Biochemist: How does a binder cover greasy side chains without stranding the charged and polar groups beside them? That is the problem at this site on a DUF4174 domain-containing protein from Bacteroidota, and the binder is a nanobody.

The target sequence is: MNYLKKILFALPLFGALLGSAQDLSKHKWENRLILLITDDENNSTFKSQIVEFRKDLTGLNERKLIIYQVMPGEYKTGLNGETKIKSSRLYKDYKKSDAGFEVVLLGLDGGVKLQQNELLSLEKLYATIDAMPMRRREIERK

The starting nanobody is: DVQLQESGGGLVQAGGSLRLSCAASGSIFSIYFMGWWRQAPGKEREFVARINRKGNTFLADSVKGRFTISIDSAENTLALQMNRLKPEDTAVYYCFALNVLGYWGQGTQVTVSS

Predicted starting complex, target first:
């Protein structure tokens, strides 16, 4: 009896954790994700990456990209970055190097398709995405 | 750019209902989905619900069965129907619209009294 009560009280915490992971997983098969991971919003490569992506918003949108700007204790959604959401989960799960900036591309399946510390050009991004089977199907349906 | 304007917030007693609206204007054709986040005093902003262009919805577990999200594409208006409201639902509710840029409304206050 006491163990069942403890399990029931723990379910909301476990559900909240799954809800956070499910926020990313619910993009699965809907959107591709880019994580722009920076230790400092003033990092020059991070700033240049924002500028690079702003060069072709139509091309990014056609590829169904969602962008997260990720810092150690918070993240922002989109290139506009209007609202900070406190979380360390994305940084902990996806930052792999000691570099001050990383960019990560997640495919429709949620798998990491590209991760690098230097600026990701639109050309390389599009070449990577456009080679994917699901992207080819999107183009054929047009 | 996209501009979002929320309305329909207010004071309601527990067990009651409210309907929030969010009017979207501007370059809306590139929006993947729209939705709602909320922020209670002293707490972090949390996801509530979203709907994509095909009408597919996703709701947070805390509001499933009580809240319904819908969109009127003819009027570019997002709605959140909130039923069986609880004091825990008290928050500022923010409309959001997502494409590569991301857009947020200014918020509307919902207060649920016992």
């Amino acid at each position: 009896m006491n163990y069942l009560k403890k399990i029931l009280f723990a379910l909301p915490l476990f559900g909240a954790l799954l809800g956070s992971a499910q926020d990313l997983s619910k993009h699965k098969w809907e959107n591709r994700l880019i994580l722009l991971i920076t230790d400092d919003e003033n990092n020059s490569t991070f700033k240049s990456q924002i500028v690079e992506f702003r060069k072709d918003l139509t091309g990014l949108n056609e590829r169904k990209l969602i962008i997260y700007q990720v810092m150690p204790g918070e993240y922002k959604t989109g290139l506009n970055g209007e609202t900070k959401i406190k979380s360390s989960r994305l940084y902990k799960d996806y930052k792999k190097s000691d570099a001050g900036f990383e960019v990560v591309l997640l495919g429709l399946d949620g798998g990491v398709k590209l991760q690098q510390n230097e600026l990701l050009s639109l050309e390389k991004l599009y070449a990577t995405i456009d080679a994917m089977p699901m992207r080819r199907r999107e183009i054929e349906r047009k | 750019d996209v501009q979002l304007q929320e309305s329909g917030g207010g004071l309601v007693q527990a067990g009651g209902s409210l309907r929030l609206s969010c009017a979207a204007s501007g370059s809306i054709f590139s929006i993947y989905f729209m939705g709602w986040w909320r922020q209670a005093p002293g707490k972090e902003r949390e996801f509530v619900a979203r709907i994509n262009r095909k009408g597919n919805t996703f709701l947070a577990d805390s509001v499933k069965g009580r809240f319904t999200i819908s969109i009127d594409s003819a009027e570019n208006t997002l709605a959140l129907q909130m039923n069986r409201l609880k004091p825990e639902d008290t928050a500022v509710y923010y409309c959001f619209a997502l494409n590569v840029l991301g857009y947020w409304g200014q918020g509307t206050q919902v207060t649920v009294s016992s």

Structural biologist: The site spans helices, strands and loops, and any polar group buried there needs a partner to replace water. All the structures and binding effects we discuss come from computation, not from laboratory measurement. Numbering runs sequentially along each chain, with no antibody scheme.

Biochemist: Is Leu101Ser, in the binder's CDR3, likely to be harmful to binding?

Structural biologist: Yes, it is predicted to be harmful. Leu101 lies against the target's Leu57, Leu79 and Asn80, and forms backbone hydrogen bonds with the latter two. Serine keeps only a hydrogen bond to Asn80, and the nanobody settles differently. A small hydroxyl is probably a poor replacement for a hydrocarbon beside those leucines. The starting sequence stays.

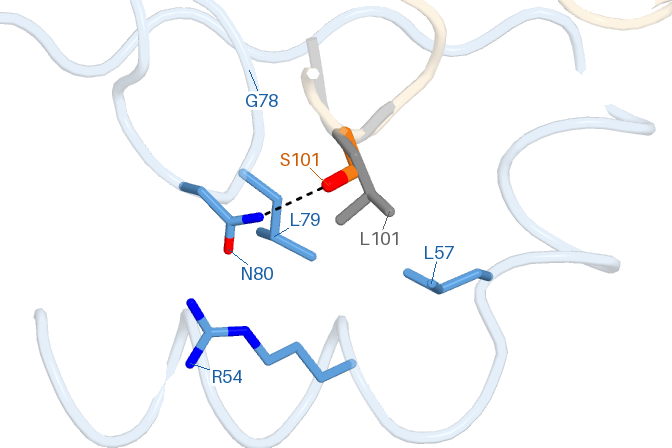
Leu101Ser is shown near the target's Leu57, Leu79 and Asn80, with the old side chain gray, the new one orange and target residues blue. Dashes in these pictures mark polar contacts in a single prediction; a bond that most other predictions lack is treated as absent in the text.

Biochemist: Does the Gly102His variant, one position along, hold on to the target more tightly?

Structural biologist: In the prediction, yes. Glycine offers only a backbone hydrogen bond to the target's Asn80. Histidine keeps it, and also rests against the target's Thr77 and hydrogen-bonds to it. Some contacts fade elsewhere, but having a side chain to meet that strand seems to outweigh them. This becomes the best design so far.

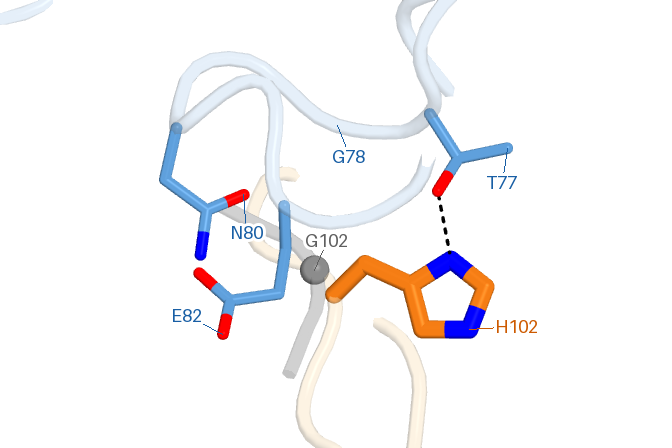
Gly102His is shown with the target's Thr77, Gly78, Asn80 and Glu82.

Biochemist: Does combining Phe33Gln in CDR1 with Leu98Ile and Val100His in CDR3 hurt binding?

Structural biologist: Yes, predicted binding suffers badly, and no reliable arrangement of the complex emerges. Beforehand, the binder's Phe33 and Leu98 both touch the target's Ile66, while Val100 nestles among the target's Leu57, Leu60, Asn61, Leu65 and Ile67. A larger, polar imidazole may fit that mostly greasy hollow poorly, but the three substitutions cannot be separated. None is kept.

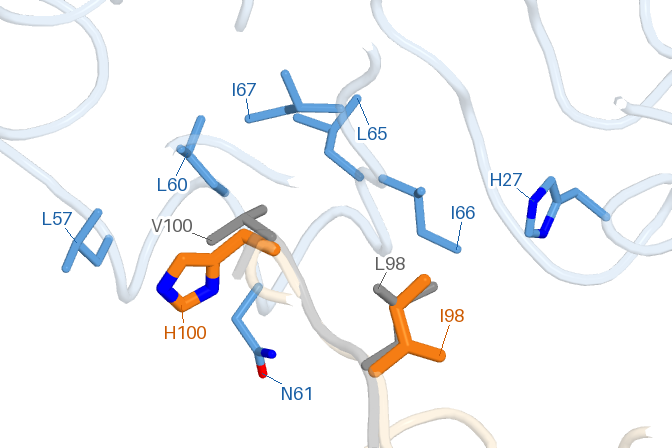
Val100His and Leu98Ile are shown with target residues including Leu57, Leu60, Ile66 and Ile67.

Biochemist: Characterise the binding outcome of Phe33Asn with Leu101Trp.

Structural biologist: Predicted binding is impaired. At binder position 33, phenylalanine's contact with the target's Ile66 gives way to a faint brush with the target's Asn31. Tryptophan retains the target's Leu79 and Asn80 and extends to its Arg54 and Leu57, while the binder repositions. The lost phenyl ring or the bulky indole could be responsible, so neither is carried forward.

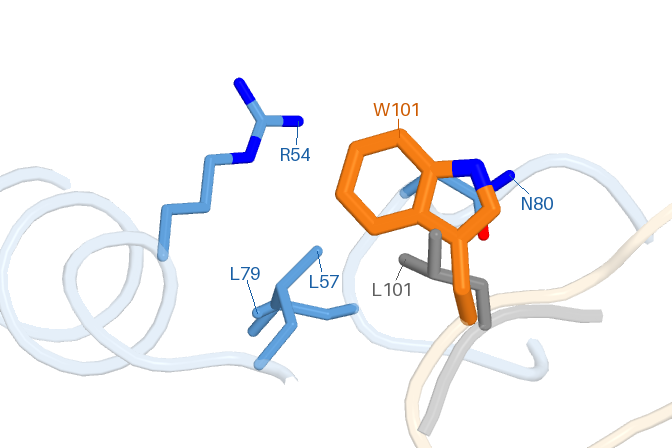
Leu101Trp is shown with the target's Arg54, Leu57, Leu79 and Asn80.

Biochemist: Is Asn99Tyr, in CDR3, likely to be harmful?

Structural biologist: Yes, very harmful by the prediction. Both side chains touch the target's Asn61. Nearby, the binder's Tyr32 exchanges its hold on the target's Leu65 for other backbone hydrogen bonds, and the binder's Phe58 leaves the target's Lys26. The ring may be awkwardly large here, though the contacts do not explain so great a loss. Asn99 stays.

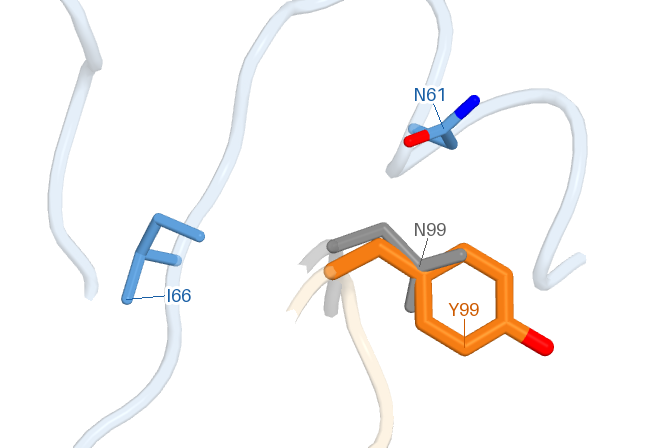
Asn99Tyr is shown with the target's Asn61 and Ile66.

Biochemist: Does the Leu101Pro variant hold on more tightly?

Structural biologist: Seemingly not; its predicted grip loosens drastically, and the complex has no dependable placement. Leucine sits against the target's Leu79 and Asn80, in a stretch of CDR3 that hydrogen-bonds to them through its backbone. Proline lacks an amide hydrogen and restricts the chain's shape, which plausibly disrupts that pairing. Leucine is retained.

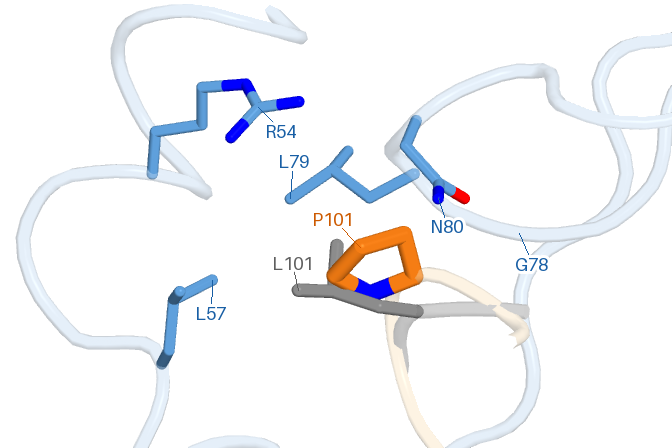
Leu101Pro, laid onto the earlier design's pose, is shown with the target's Leu57, Leu79 and Asn80.

Biochemist: Does Asn99Gly hurt binding?

Structural biologist: No, predicted binding is essentially unchanged. Glycine gives up the contact with the target's Asn61 and only grazes its Leu65 and Ile66. The binder's Val100 loses its backbone hydrogen bond to Asn61, but the binder's Ser30 gains one. With the tyrosine result, this suggests that position 99 tolerates losing its side chain better than gaining a large one. The best design so far keeps asparagine.

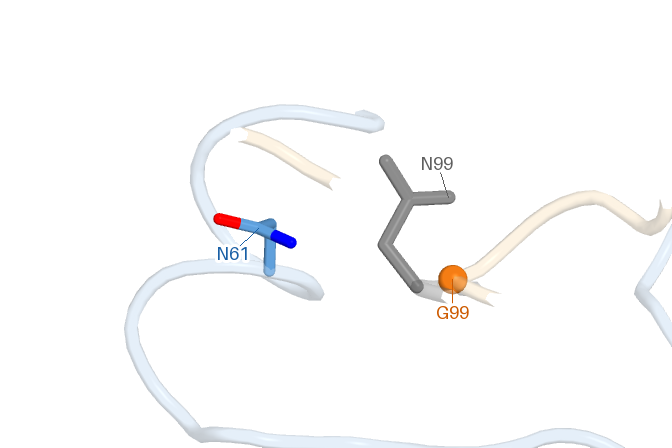
Asn99Gly is shown beside the target's Asn61.

Biochemist: Characterise the outcome of Ser30Pro in CDR1 together with Asn52Leu and Phe58Tyr in CDR2.

Structural biologist: Binding is predicted to be about the same, although the nanobody sits differently. Binder position 30 loses the target's Asn61, which the binder's Phe29 now touches. Leu52 trades asparagine's marginal contact with the target's Glu30 for one with its Lys26, while position 58 lets go of that lysine. Gains and losses may simply cancel, and the set is not adopted.

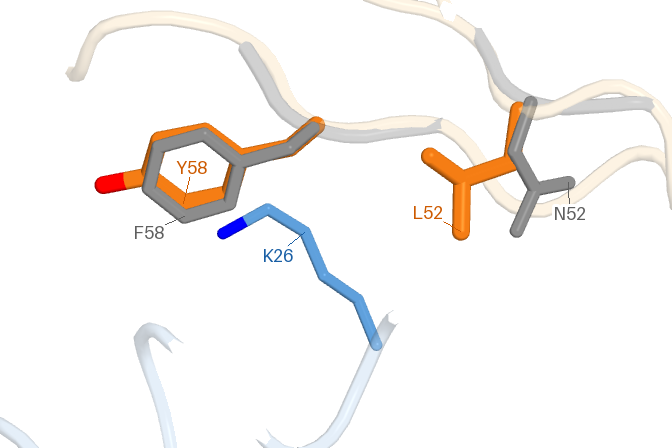
Phe58Tyr and Asn52Leu are shown near the target's Lys26, with the old binder laid onto the new pose.

Biochemist: Is Leu98Asp, in CDR3, likely to be harmful?

Structural biologist: No, it is predicted to be beneficial. Aspartate touches the target's Ile66 just as leucine does, and no salt bridge appears. Farther away, the binder's Phe47 regains the target's Lys26, and its Phe58 reaches the target's Ser25. A shorter side chain might let the binder seat better, but the contacts do not say why a carboxylate suits this spot. Asp98 joins His102 in the best design so far.

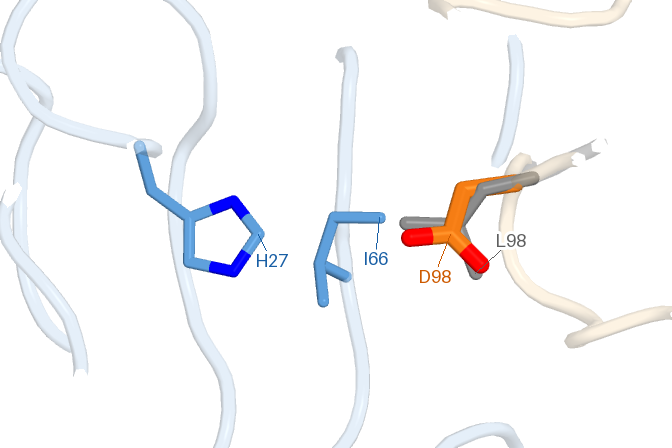
Leu98Asp is shown with the target's His27 and Ile66.

Biochemist: With Arg53Pro, Asn56Arg and Phe58Tyr, all in CDR2, does the binder hold on more tightly?

Structural biologist: Seemingly yes, going by the prediction. Position 53 makes no lasting target contact either way. Arg56 forms a salt bridge with the target's Glu30, where asparagine had no steady partner. Tyr58 keeps phenylalanine's contacts with the target's Ser25 and Lys26 and adds a hydrogen bond to the serine. The binder's Phe33 now meets the target's Glu30 and Asn31, while its Tyr32 loses the target's Asn61 and Lys64. Pairing those polar groups is a plausible advantage, but no substitution earns the credit alone. All three are carried forward.

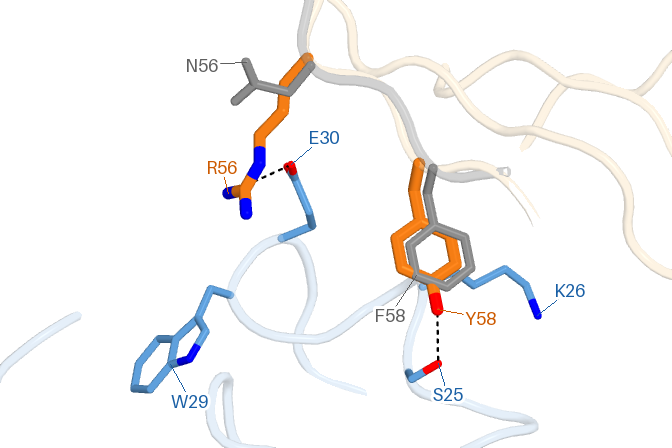
Phe58Tyr and Asn56Arg are shown with the target's Ser25, Lys26, Trp29 and Glu30.

Biochemist: Does Ile31Asn in CDR1, together with His102Ala, hurt binding?

Structural biologist: No, the pair is predicted to help. Binder residue 31 has no consistent target contact before or after. Alanine gives up histidine's hydrogen bond to the target's Thr77, yet still touches it and keeps the backbone bond to the target's Asn80. A methyl group may be all that Thr77 needs, though the gain could come from either substitution. Both enter the best design so far.

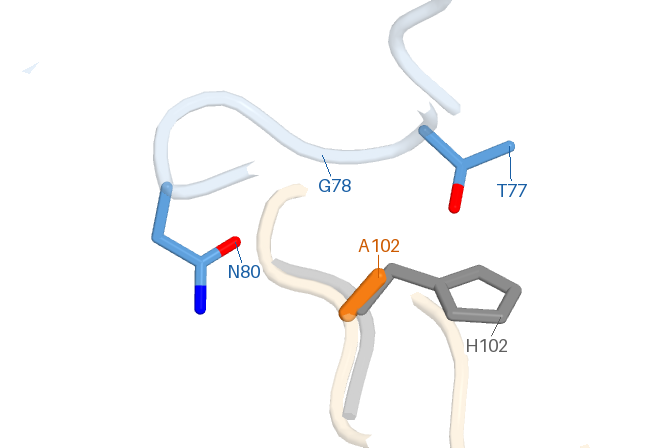
His102Ala is shown with the target's Thr77, Gly78 and Asn80.

Biochemist: Characterise the binding outcome of Phe33Leu.

Structural biologist: Impaired binding is predicted. Phenylalanine lies against the target's Glu30 and Asn31, whereas leucine only skims the target's His27 and Asn31. The binder's Arg50 also loses its hydrogen bond to that asparagine. Being hydrophobic is apparently not enough; the broad ring may fill the space and support its neighbor. Phe33 stays.

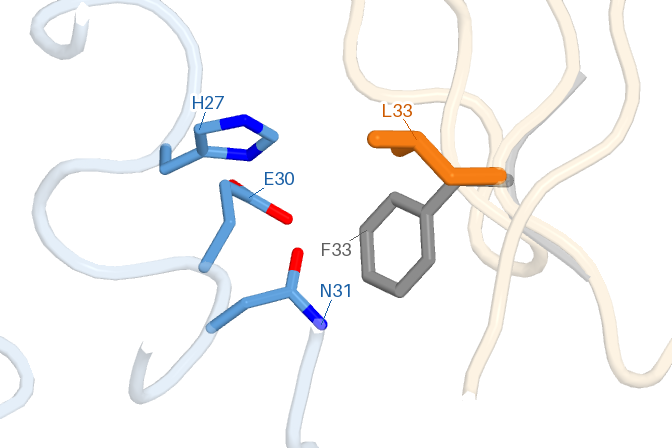
Phe33Leu is shown with the target's His27, Glu30 and Asn31.

Biochemist: Is Leu101Met likely to be harmful?

Structural biologist: No, it is predicted to be neutral. Methionine touches the target's Asn80, as leucine does at this stage. It is nonpolar, similar in size and keeps the backbone amide hydrogen, which may be why it is tolerated where serine and proline are not. Leucine remains.

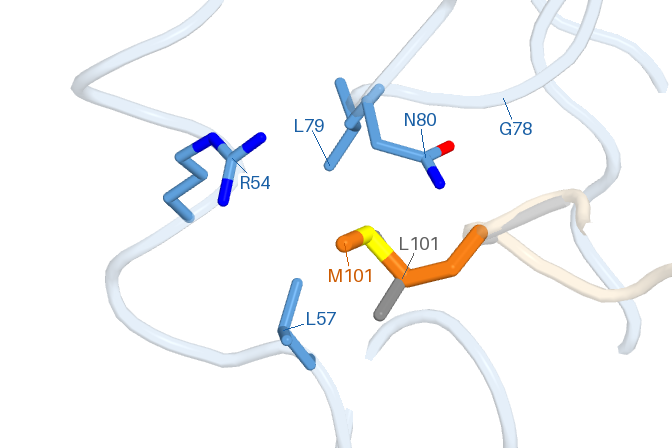
Leu101Met is shown with target residues including Leu57, Leu79 and Asn80.

Biochemist: Does the Arg50Ile variant, in CDR2, hold on more tightly?

Structural biologist: Seemingly not; its predicted grip is far looser. Arginine lies along the target's Lys26 and hydrogen-bonds both to that residue's backbone and to the target's Asn31. Isoleucine still touches the lysine but cannot donate those bonds, and the binder's Tyr58 slips off the target's Ser25. The missing polar links are the likely cause, and the substitution is dropped.

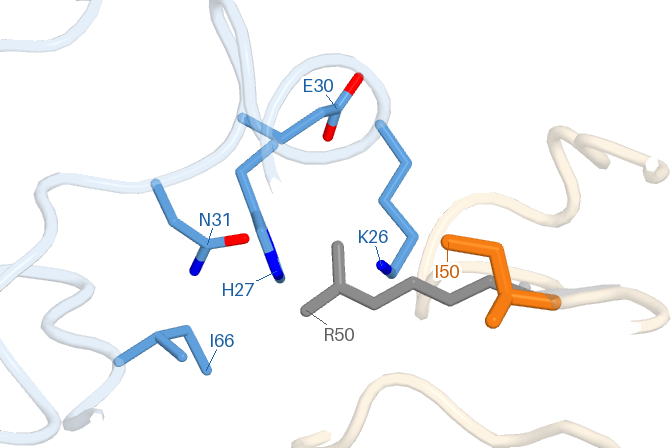
Arg50Ile is shown with target residues including Lys26, Glu30 and Asn31.

Biochemist: Does Arg50Tyr hurt binding?

Structural biologist: Yes, it is predicted to hurt severely. Tyrosine also touches the target's Lys26 without making arginine's hydrogen bonds. A new salt bridge between the binder's Glu44 and the target's Lys86 accompanies losses elsewhere and does not rescue it. As with isoleucine, bulk apparently cannot replace a long, flexible hydrogen-bond donor. Arg50 stays.

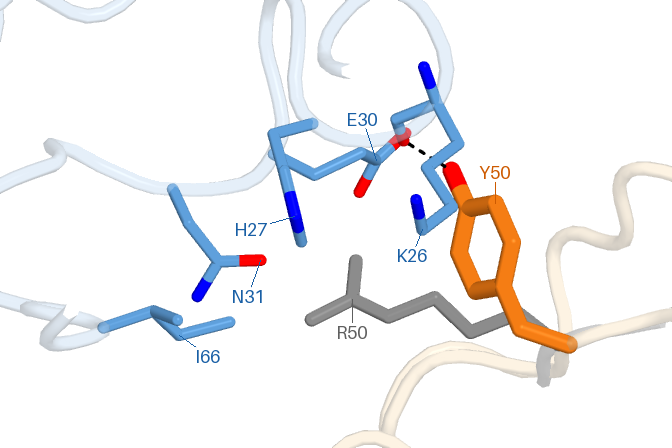
Arg50Tyr is shown with target residues including Lys26, Glu30 and Asn31.

Biochemist: Which design comes out best overall?

Structural biologist: The one carrying Ile31Asn, Arg53Pro, Asn56Arg, Phe58Tyr, Leu98Asp and Gly102Ala. Its predicted binding is far better than the start's, and its interface is modelled with confidence.

Its sequence is: DVQLQESGGGLVQAGGSLRLSCAASGSIFSNYFMGWWRQAPGKEREFVARINPKGRTYLADSVKGRFTISIDSAENTLALQMNRLKPEDTAVYYCFADNVLAYWGQGTQVTVSS

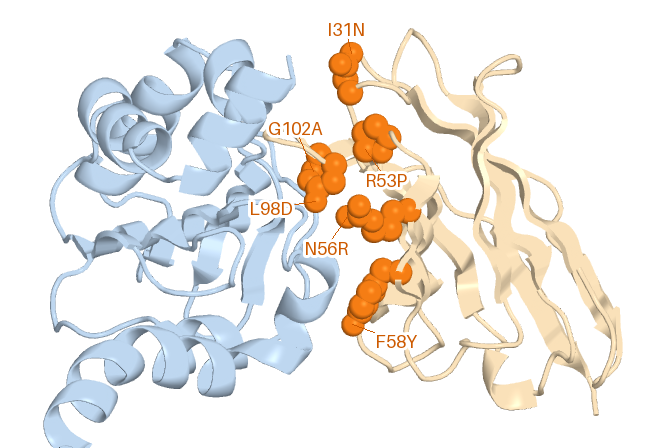
The whole final complex is shown with the target pale blue, the binder pale orange and side chains that differ from the start as orange spheres.

Biochemist: So what does this target want from a binder?

Structural biologist: At the polar patch formed by the target's Ser25, Lys26, Glu30 and Asn31, the predictions favor the binder's Arg50 as a hydrogen-bond donor, with the ring of Phe33 beside it. Arg56 supplies an opposite charge to Glu30 and Tyr58 covers Ser25 and Lys26, though these two succeed only as part of a group.

In CDR3, the favored design places Val100 among the target's Leu57, Leu60, Ile67 and Leu79, with backbone bonds to its Asn61 and Leu79. The predictions prefer a medium-sized nonpolar residue at 101, aspartate over leucine at 98, and a side chain at 102 to meet the target's Thr77, where alanine appears sufficient. The framework's Trp37 and Trp104 cover the target's Ile85.

They disfavor serine or proline at 101, tyrosine at 99, leucine at 33, and replacing Arg50 with a side chain that touches the target without supplying its hydrogen bonds.